In the middle of the acidic helix that this nanobody grips sits a single phenylalanine, with two glutamates just before it and a serine, a glutamate and an aspartate just after. The helix belongs to a bacterial DUF1987 domain-containing protein, the target here.

Target sequence: MEPIHREATTSTPTIHFDPVQHVLQISGESYPENAIAYYAPLIDALSTYLGEPAANLTIKLNVRYLNTSSVKSLMDIFDIADEAHRRGQTVEVYWYHDIDDDRSLQIAEEFSEDLTLPFHTEALSNGNTV

Starting nanobody sequence: QVQLQESGGGLVQAGGSLRLSCAGSGRTSDIFRYAWFRQAPGKEREFVSSINWISGSAVYRDSVKGRFTIARDNAANAVYLQMNSLKPEDTAVYYCAAREFGSGDYYWGQGTQVTVSS

The predicted pose of the binder on its target:
């Protein structure tokens, strides 16, 4: 499976998907004009990758802003991950947020409310990244 | 900005069923989650169930799981709580609540009384 690497733009996040290292990283802000088209390749790749019963995944997020359409796309990503977790695959989420901004934490709590996979929130104080 | 109107409360015998309704009006287009809470006399308000308005995924407190079902009707902008196998300890005022994505604050209805007699 080919990795996905997307550099951030003004309106889209950095995305790194590495199927060899079993990690998906998303960081920055997301308000693309067409979130469905922007996220479709990633969503298709994740569906294929986690379709393999032995596949594991760690999802790492450092997201500060999401428009409504990006929220829906990220819900789809988390649902794919959660379904794999319910099938017995090792899938977990780490959500990183700045220590002094509760809005990102509230966003994480909103997503985690419907999920069964391990979902961890971690405050960043010194600009640490994943 | 968002108004919530509950209905369907009343008196019911233990083991009976009741269906609560919550109609939302006003600026409801940004609501991401609806929830039911309840408060018995002298107790703290407690979570009962919630539903993600977009996906339809539901969450339940353990003590009602298997007995209560939350449902949505997007076209009617309404949320329901079907309560089966009711027990006297389910007696409370039931509140409909709603919140926008990422908000820490709920909009609240006025509440509807549910009384379960033994």
């Amino acid at each position: 499976m080919e990795p996905i690497h997307r550099e951030a733009t003004t309106s889209t996040p950095t995305i790194h998907f590495d199927p060899v290292q079993h990690v998906l990283q998303i960081s920055g802000e997301s308000y693309p004009e067409n979130a469905i088209a922007y996220y479709a390749p990633l969503i298709d790749a994740l569906s294929t990758y986690l379709g393999e019963p032995a596949a594991n995944l760690t999802i790492k997020l450092n997201v500060r802003y999401l428009n409504t359409s990006s929220v829906k796309s990220l819900m789809d990503i988390f649902d794919i991950a959660d379904e794999a977790h319910r099938r017995g695959q090792t899938v977990e989420v780490y959500w990183y947020h700045d220590i002094d901004d509760d809005r990102s934490l509230q966003i994480a709590e909103e997503f985690s409310e419907d999920l069964t996979l391990p979902f961890h929130t971690e405050a960043l104080s010194n600009g640490n990244t994943v | 900005q968002v108004q919530l109107q509950e209905s369907g409360g009343g008196l019911v015998q233990a083991g009976g069923s009741l269906r609560l309704s919550c109609a939302g009006s006003g600026r409801t287009s940004d609501i991401f989650r609806y929830a039911w809470f309840r408060q018995a006399p002298g107790k703290e308000r407690e979570f009962v169930s919630s539903i993600n308005w977009i996906s339809g995924s539901a969450v339940y407190r353990d003590s009602v799981k298997g007995r209560f079902t939350i449902a949505r009707d997007n076209a009617a902008n309404a949320v329901y709580l079907q309560m089966n196998s009711l027990k006297p300890e389910d007696t409370a005022v039931y509140y409909c609540a709603a919140r926008e994505f990422g908000s820490g604050d709920y909009y609240w209805g006025q509440g509807t009384q549910v009384t379960v007699s033994s």

The phenylalanine is the target's Phe111, flanked by Glu109, Glu110, Glu113 and Asp114. Nearby helices added Val71, Met75, Asp79 and Asp102, so the site mixed a small greasy patch with a great deal of negative charge. The starting nanobody met it with all three binding loops (CDR1, CDR2 and CDR3). Phe101 of CDR3 lay against the target's Val71, Ile107, Glu110 and Phe111, while Arg33 of CDR1 and Arg99 of CDR3 formed salt bridges with its acids. Numbering runs sequentially along each chain, not by an antibody scheme. The structures and the binding effects below are all computed estimates, and only experiments could confirm them.

The first mutant carried arginine in place of Gly104, in CDR3. The glycine, with no side chain to offer, made only slight contact with the target's Gln106. The change was computed to be highly favorable, and the mutant became the reference. Arg104 formed salt bridges with the target's Asp102 and Glu109 and lay against Gln106, while the binder's Arg99 lost its salt bridge with Glu113 and kept the one with Glu110. A likely reason is that a long, positive side chain suited this acidic edge.

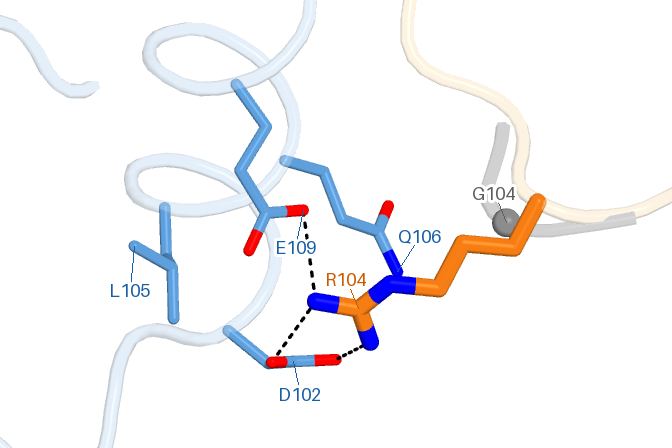
Close-up of arginine in place of Gly104, with the old side chain in gray, the new one in orange and the target's Asp102, Leu105, Gln106 and Glu109 in blue. These views use one predicted model apiece and draw its polar contacts as dashes; some don't hold up in repeat predictions, and the text doesn't count them.

The next mutant had isoleucine in place of Arg99, the CDR3 residue that held a salt bridge with the target's Glu110. Predicted binding was greatly reduced, and the reference stayed as it was. The model no longer placed the complex with confidence, so there were no new contacts to read. Isoleucine has no charge to pair with Glu110, which probably mattered.

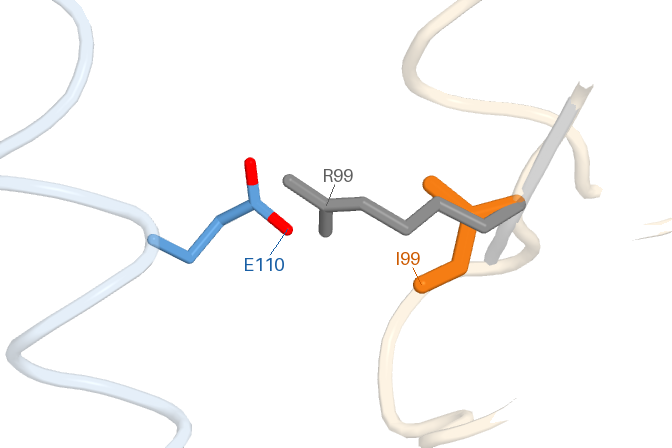
Isoleucine in place of Arg99, laid onto the earlier design's pose, beside the target's Glu110.

Valine in place of Phe101 changed the center of CDR3. The phenylalanine ring lay against the target's Val71, Ile107, Glu110 and Phe111, and the residue's backbone hydrogen-bonded to the target's Arg103. This change was computed to be strongly unfavorable, so the reference was kept. No reliable placement came out for Val101. Its smaller side chain, lacking a ring, probably filled the greasy patch poorly.

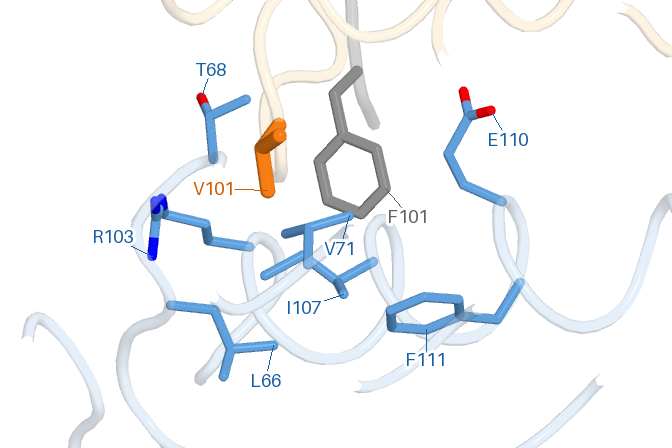
Valine in place of Phe101, with the target's Leu66, Thr68, Val71, Arg103, Ile107, Glu110 and Phe111.

In CDR2, threonine was put in place of Asn52, which hydrogen-bonded to the target's Asp114. Predicted binding fell by a large margin, and the reference did not change. The predicted pose was too uncertain to show what Thr52 touched. Threonine can also form hydrogen bonds, so polarity alone doesn't account for the result; the difference in side-chain shape may have counted.

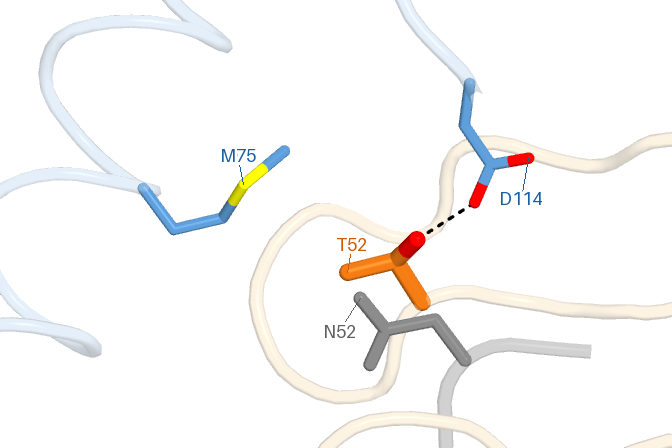
Threonine in place of Asn52, near the target's Met75 and Asp114.

Another mutant placed asparagine at Phe101, where the reference had its ring against Val71, Ile107, Glu110 and Phe111 of the target. The outcome was a large predicted loss, and the reference held. Asn101 had no dependable position in the model. A polar side chain was probably a poor match for the hydrophobic part of this surface.

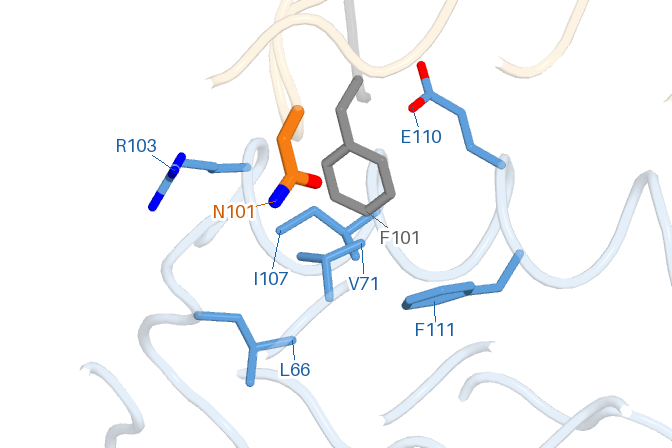
Asparagine in place of Phe101, with the target's Leu66, Val71, Arg103, Ile107, Glu110 and Phe111.

Threonine in place of Phe101 was the next change, at the same contacts with the target's Val71, Ile107, Glu110 and Phe111. It was computed to be strongly unfavorable, and the reference remained. Here too the model gave no trustworthy contacts for the new residue. Threonine is both smaller than phenylalanine and partly polar, and either property could have cost packing.

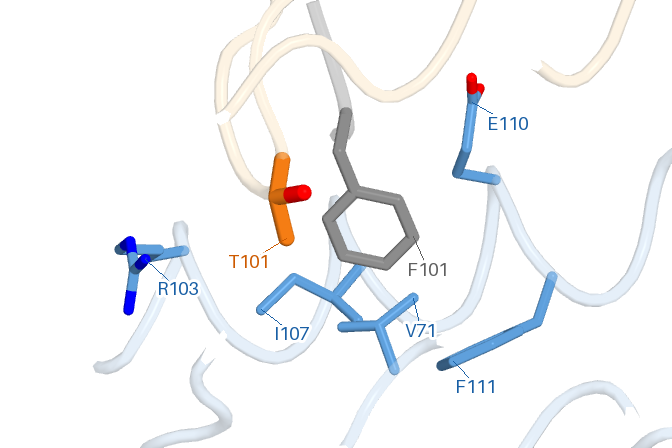
Threonine in place of Phe101, with the target's Val71, Arg103, Ile107, Glu110 and Phe111.

In CDR1, tyrosine took the place of Arg33. The arginine formed salt bridges with the target's Glu110 and Asp114 and lay against Glu113. Predicted binding was greatly reduced, leaving the reference in place. The complex was not confidently modelled, so Tyr33 could not be assigned any contacts. Tyrosine is large and polar but normally uncharged, which suggests that the positive charge was missed among these three acids.

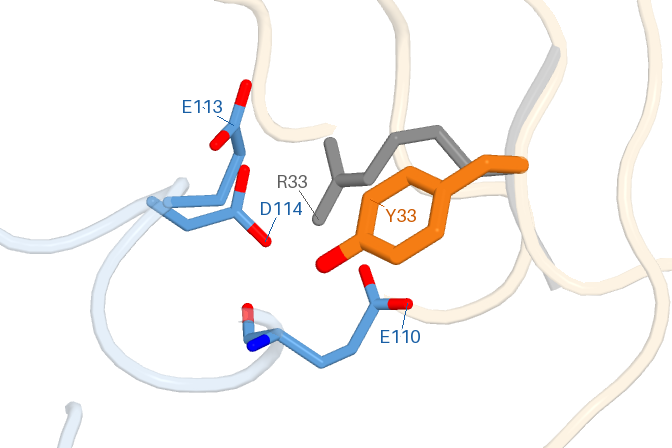
Tyrosine in place of Arg33, laid onto the earlier design's pose, beside the target's Glu110, Glu113 and Asp114.

Lysine in place of Phe32 came next, also in CDR1. The phenylalanine lay against the target's Met75 and Glu110. The change was computed to be strongly unfavorable, and the reference was retained. Lys32 had no well-defined place in the prediction. Although an acid was close by, a charged chain probably made a poor substitute for an aromatic ring next to methionine.

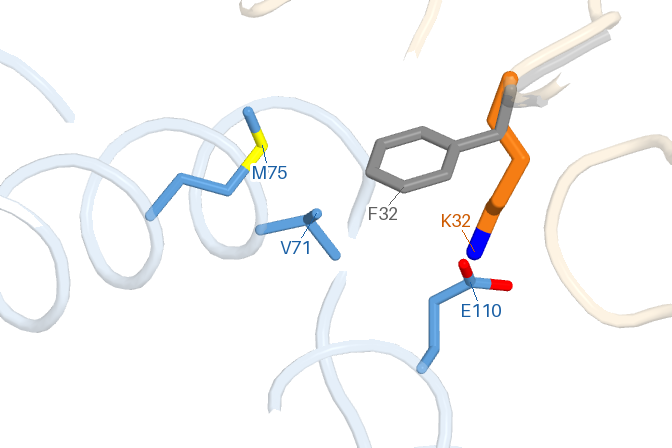
Lysine in place of Phe32, laid onto the earlier design's pose, with the target's Val71, Met75 and Glu110.

The following mutant had leucine in place of Phe101, a hydrophobic residue for a hydrophobic one, against the target's Val71, Ile107, Glu110 and Phe111. Predicted binding was reduced by a large margin, so the reference stood. The model settled on no confident arrangement for Leu101. Greasiness alone apparently wasn't enough; leucine lacks the flat aromatic ring.

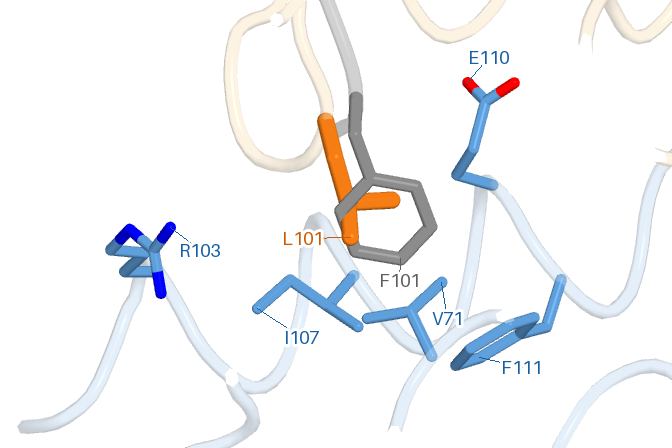
Leucine in place of Phe101, with the target's Val71, Arg103, Ile107, Glu110 and Phe111.

Alanine in place of Val59 trimmed a CDR2 side chain that lay against the target's Glu113. This change was computed to be strongly unfavorable, and the reference was unchanged. Ala59 kept no lasting contact with the target, though the binder's Arg99 gained a salt bridge with Glu113. The shorter side chain could explain the lost packing, but the contacts don't explain so large a drop.

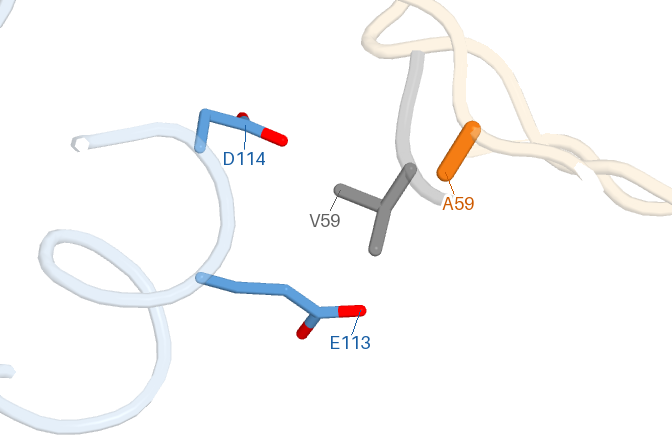
Alanine in place of Val59, near the target's Glu113 and Asp114.

A double mutant put tryptophan in place of both Phe101 and Gly102. Phe101 made the ring contacts already described, and the backbone of Gly102 hydrogen-bonded to the target's Arg103 and Glu110. Predicted binding was greatly reduced, and the reference carried on. Neither tryptophan was placed with confidence. Two bulky side chains in a row may have been too much for this tight stretch, but the pair can't show which one did the harm.

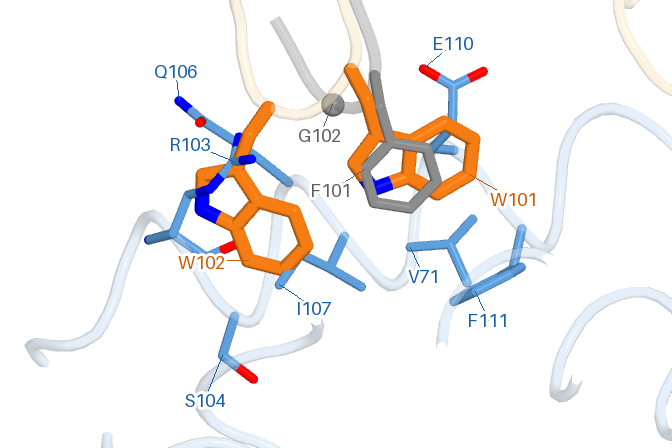
Tryptophan in place of Phe101 and of Gly102, laid onto the earlier design's pose, with the target's Val71, Arg103, Ser104, Gln106, Ile107, Glu110 and Phe111.

Arginine in place of Ser55 gave CDR2 a long, charged side chain where the serine had only grazed the target's Met75. The change was computed to be strongly unfavorable, and the reference was kept. Yet Arg55 was modelled in salt bridges with the target's Asp79 and Asp114 and against Met75 and Asp79, and the binder's Arg33 gained a salt bridge with Glu113. The contacts don't explain the loss: they grew while the prediction worsened.

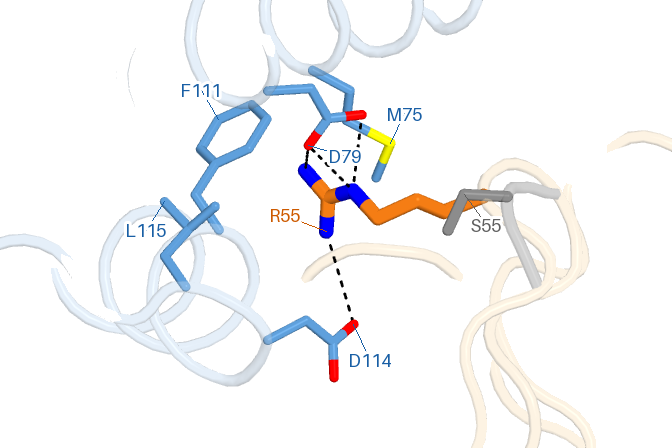
Arginine in place of Ser55, with the target's Met75, Asp79, Phe111, Asp114 and Leu115.

Two neighbors in CDR1 changed together in the next mutant, with leucine in place of Phe32 and isoleucine in place of Arg33. Phe32 lay against the target's Met75 and Glu110; Arg33 bridged to Glu110 and Asp114 and lay against Glu113. Predicted binding dropped sharply, and the reference stayed. No firm pose emerged for either residue. The pair removed a ring and a positive charge at once, so their shares of the loss can't be separated.

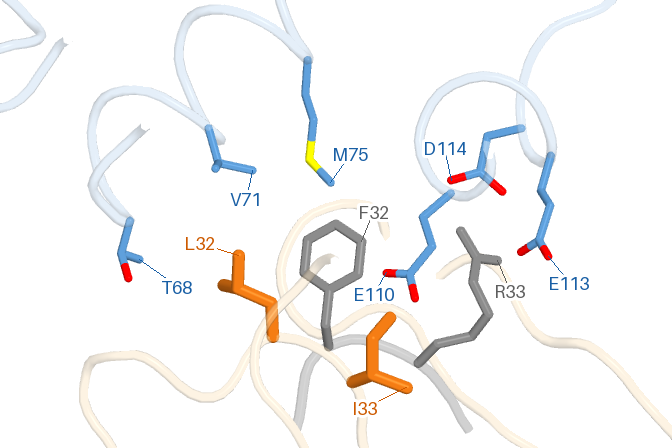
Leucine in place of Phe32 and isoleucine in place of Arg33, with the target's Thr68, Val71, Met75, Glu110, Glu113 and Asp114.

Tyrosine in place of Arg104 returned to the CDR3 position that bridged to the target's Asp102 and Glu109 and lay against Gln106. It was computed to be strongly unfavorable, so the reference kept its arginine. Tyr104 still lay against Gln106 and hydrogen-bonded to Glu109, but both salt bridges were gone. The loss of positive charge is the likely reason.

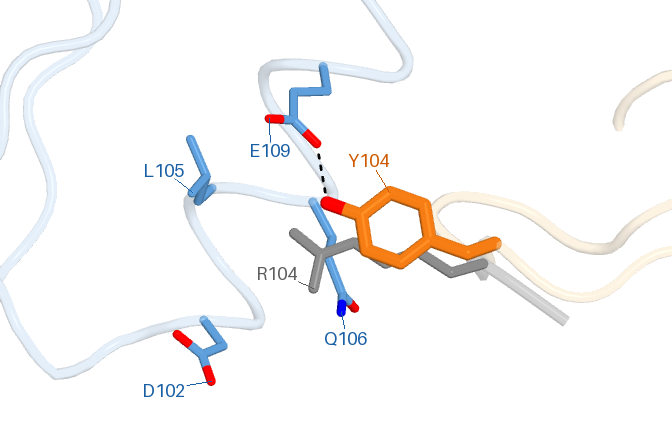
Tyrosine in place of Arg104, with the target's Asp102, Leu105, Gln106 and Glu109.

Another double mutant combined lysine in place of Ser50, a CDR2 residue just within reach of the target's Glu113, with tryptophan in place of Phe101, the ring against Val71, Ile107, Glu110 and Phe111. Predicted binding was greatly reduced, and the reference was not replaced. Neither new residue had a confident position. Tryptophan is aromatic but larger than phenylalanine, so size may have been a problem, though the lysine could equally have contributed.

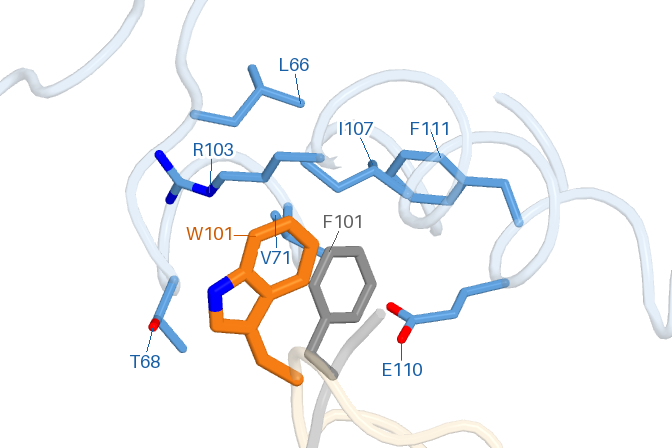
Tryptophan in place of Phe101, from the mutant that also had lysine at Ser50, with the target's Leu66, Thr68, Val71, Arg103, Ile107, Glu110 and Phe111.

In CDR2, lysine was put in place of Ser57, a small residue that lay against the target's Asp114. Predicted binding was improved, and this mutant became the new reference. Lys57 stayed against Asp114 and added a salt bridge with Asp79. Its longer reach and positive charge probably suited this pair of aspartates.

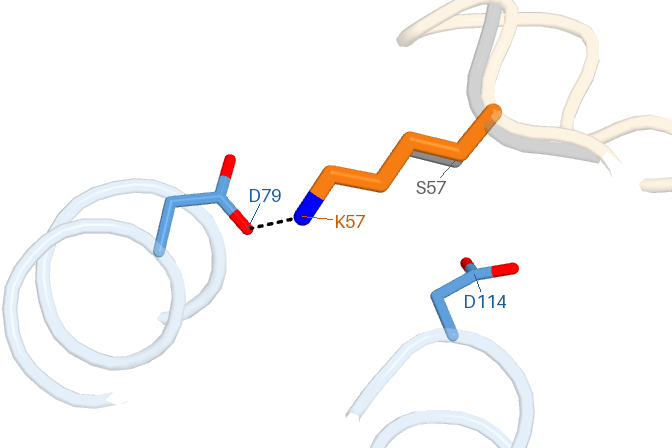
Lysine in place of Ser57, with the target's Asp79 and Asp114.

The next mutant made two changes in CDR3: lysine in place of Arg99, which bridged to the target's Glu110, and aspartate in place of Ser103, which only skimmed the target's Arg103 and Glu110. Together they were computed to be favorable, and the reference moved to this mutant. Lys99 formed salt bridges with Glu110 and Glu113, and the binder's Asp103 formed one with the target's Arg103. Opposite charges met at both positions, but the two effects weren't separated.

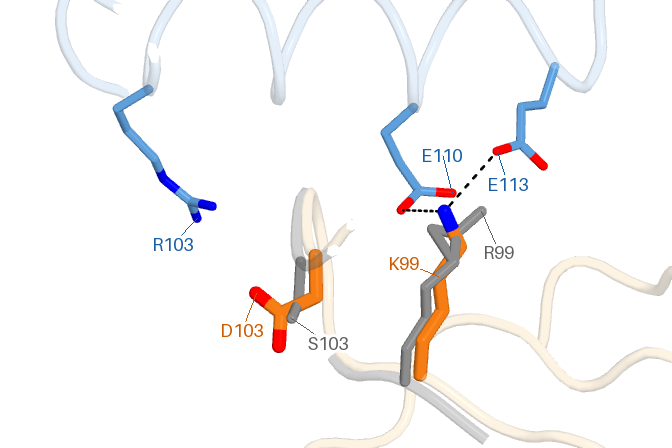
Lysine in place of Arg99 and aspartate in place of Ser103, with the target's Arg103, Glu110 and Glu113.

A further double mutant had lysine in place of Arg33 and leucine in place of Tyr106. In the reference, Arg33 bridged to the target's Glu110, Glu113 and Asp114, while Tyr106 in CDR3 made marginal contact with Glu113. Predicted binding was greatly reduced, and the reference stayed put. The model gave no confident pose for either residue. Lysine kept the positive charge, so charge alone may not be enough at position 33, but the loss of Tyr106 could also be responsible.

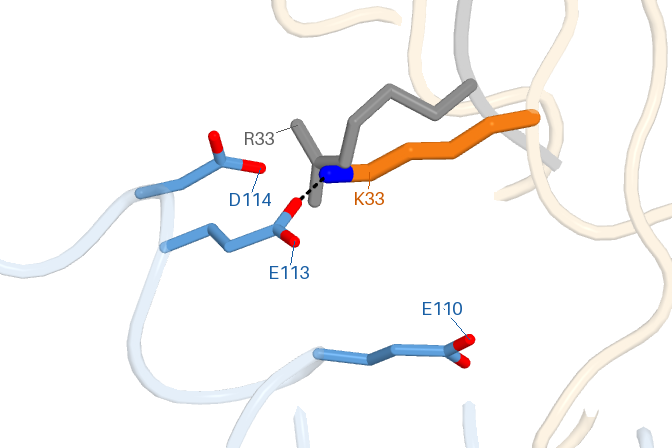
Lysine in place of Arg33, from the mutant that also had leucine at Tyr106, with the target's Glu110, Glu113 and Asp114.

The best design overall was therefore the one with Lys57, Lys99, Asp103 and Arg104, with a large predicted improvement over the starting nanobody.

Best nanobody sequence: QVQLQESGGGLVQAGGSLRLSCAGSGRTSDIFRYAWFRQAPGKEREFVSSINWISGKAVYRDSVKGRFTIARDNAANAVYLQMNSLKPEDTAVYYCAAKEFGDRDYYWGQGTQVTVSS

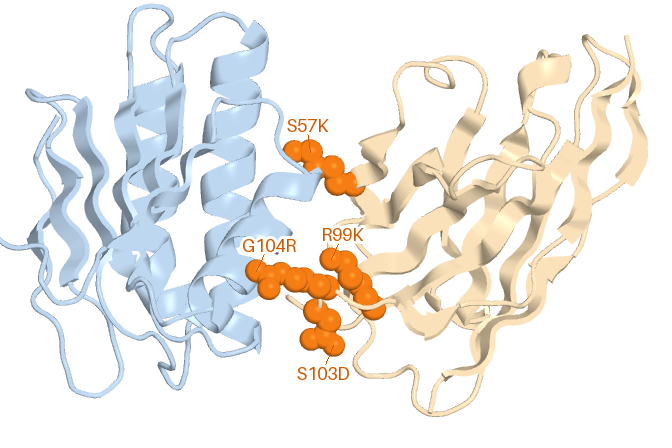
The whole complex, with the target in pale blue, the nanobody in pale orange and the side chains that differ from the start as orange spheres.

What the predictions favored for this target was an aromatic anchor surrounded by well-placed positive charge. At position 101 they favored phenylalanine: valine, leucine, threonine and asparagine each lost heavily, and tryptophan did so only alongside other changes, so its own effect is open. Position 32 also favored phenylalanine over lysine; leucine was tried only with a second change.

Facing the acids, position 104 favored arginine over both glycine and tyrosine, and position 57 favored lysine over serine. Position 99 wanted a positive side chain: isoleucine lost, while lysine did well together with Asp103, whose negative charge faced the target's Arg103. Position 33 favored arginine over tyrosine, and whether lysine could serve there remains unsettled. Asn52 and Val59 were best left alone, given the losses with threonine and alanine.

The predictions advised against uncharged residues at positions 33, 99 and 104, and against shrinking the ring at 101. They also warned against adding charge wherever an acid is in reach: arginine at position 55 made salt bridges and still lost, while lysine at position 57, two residues along, gained.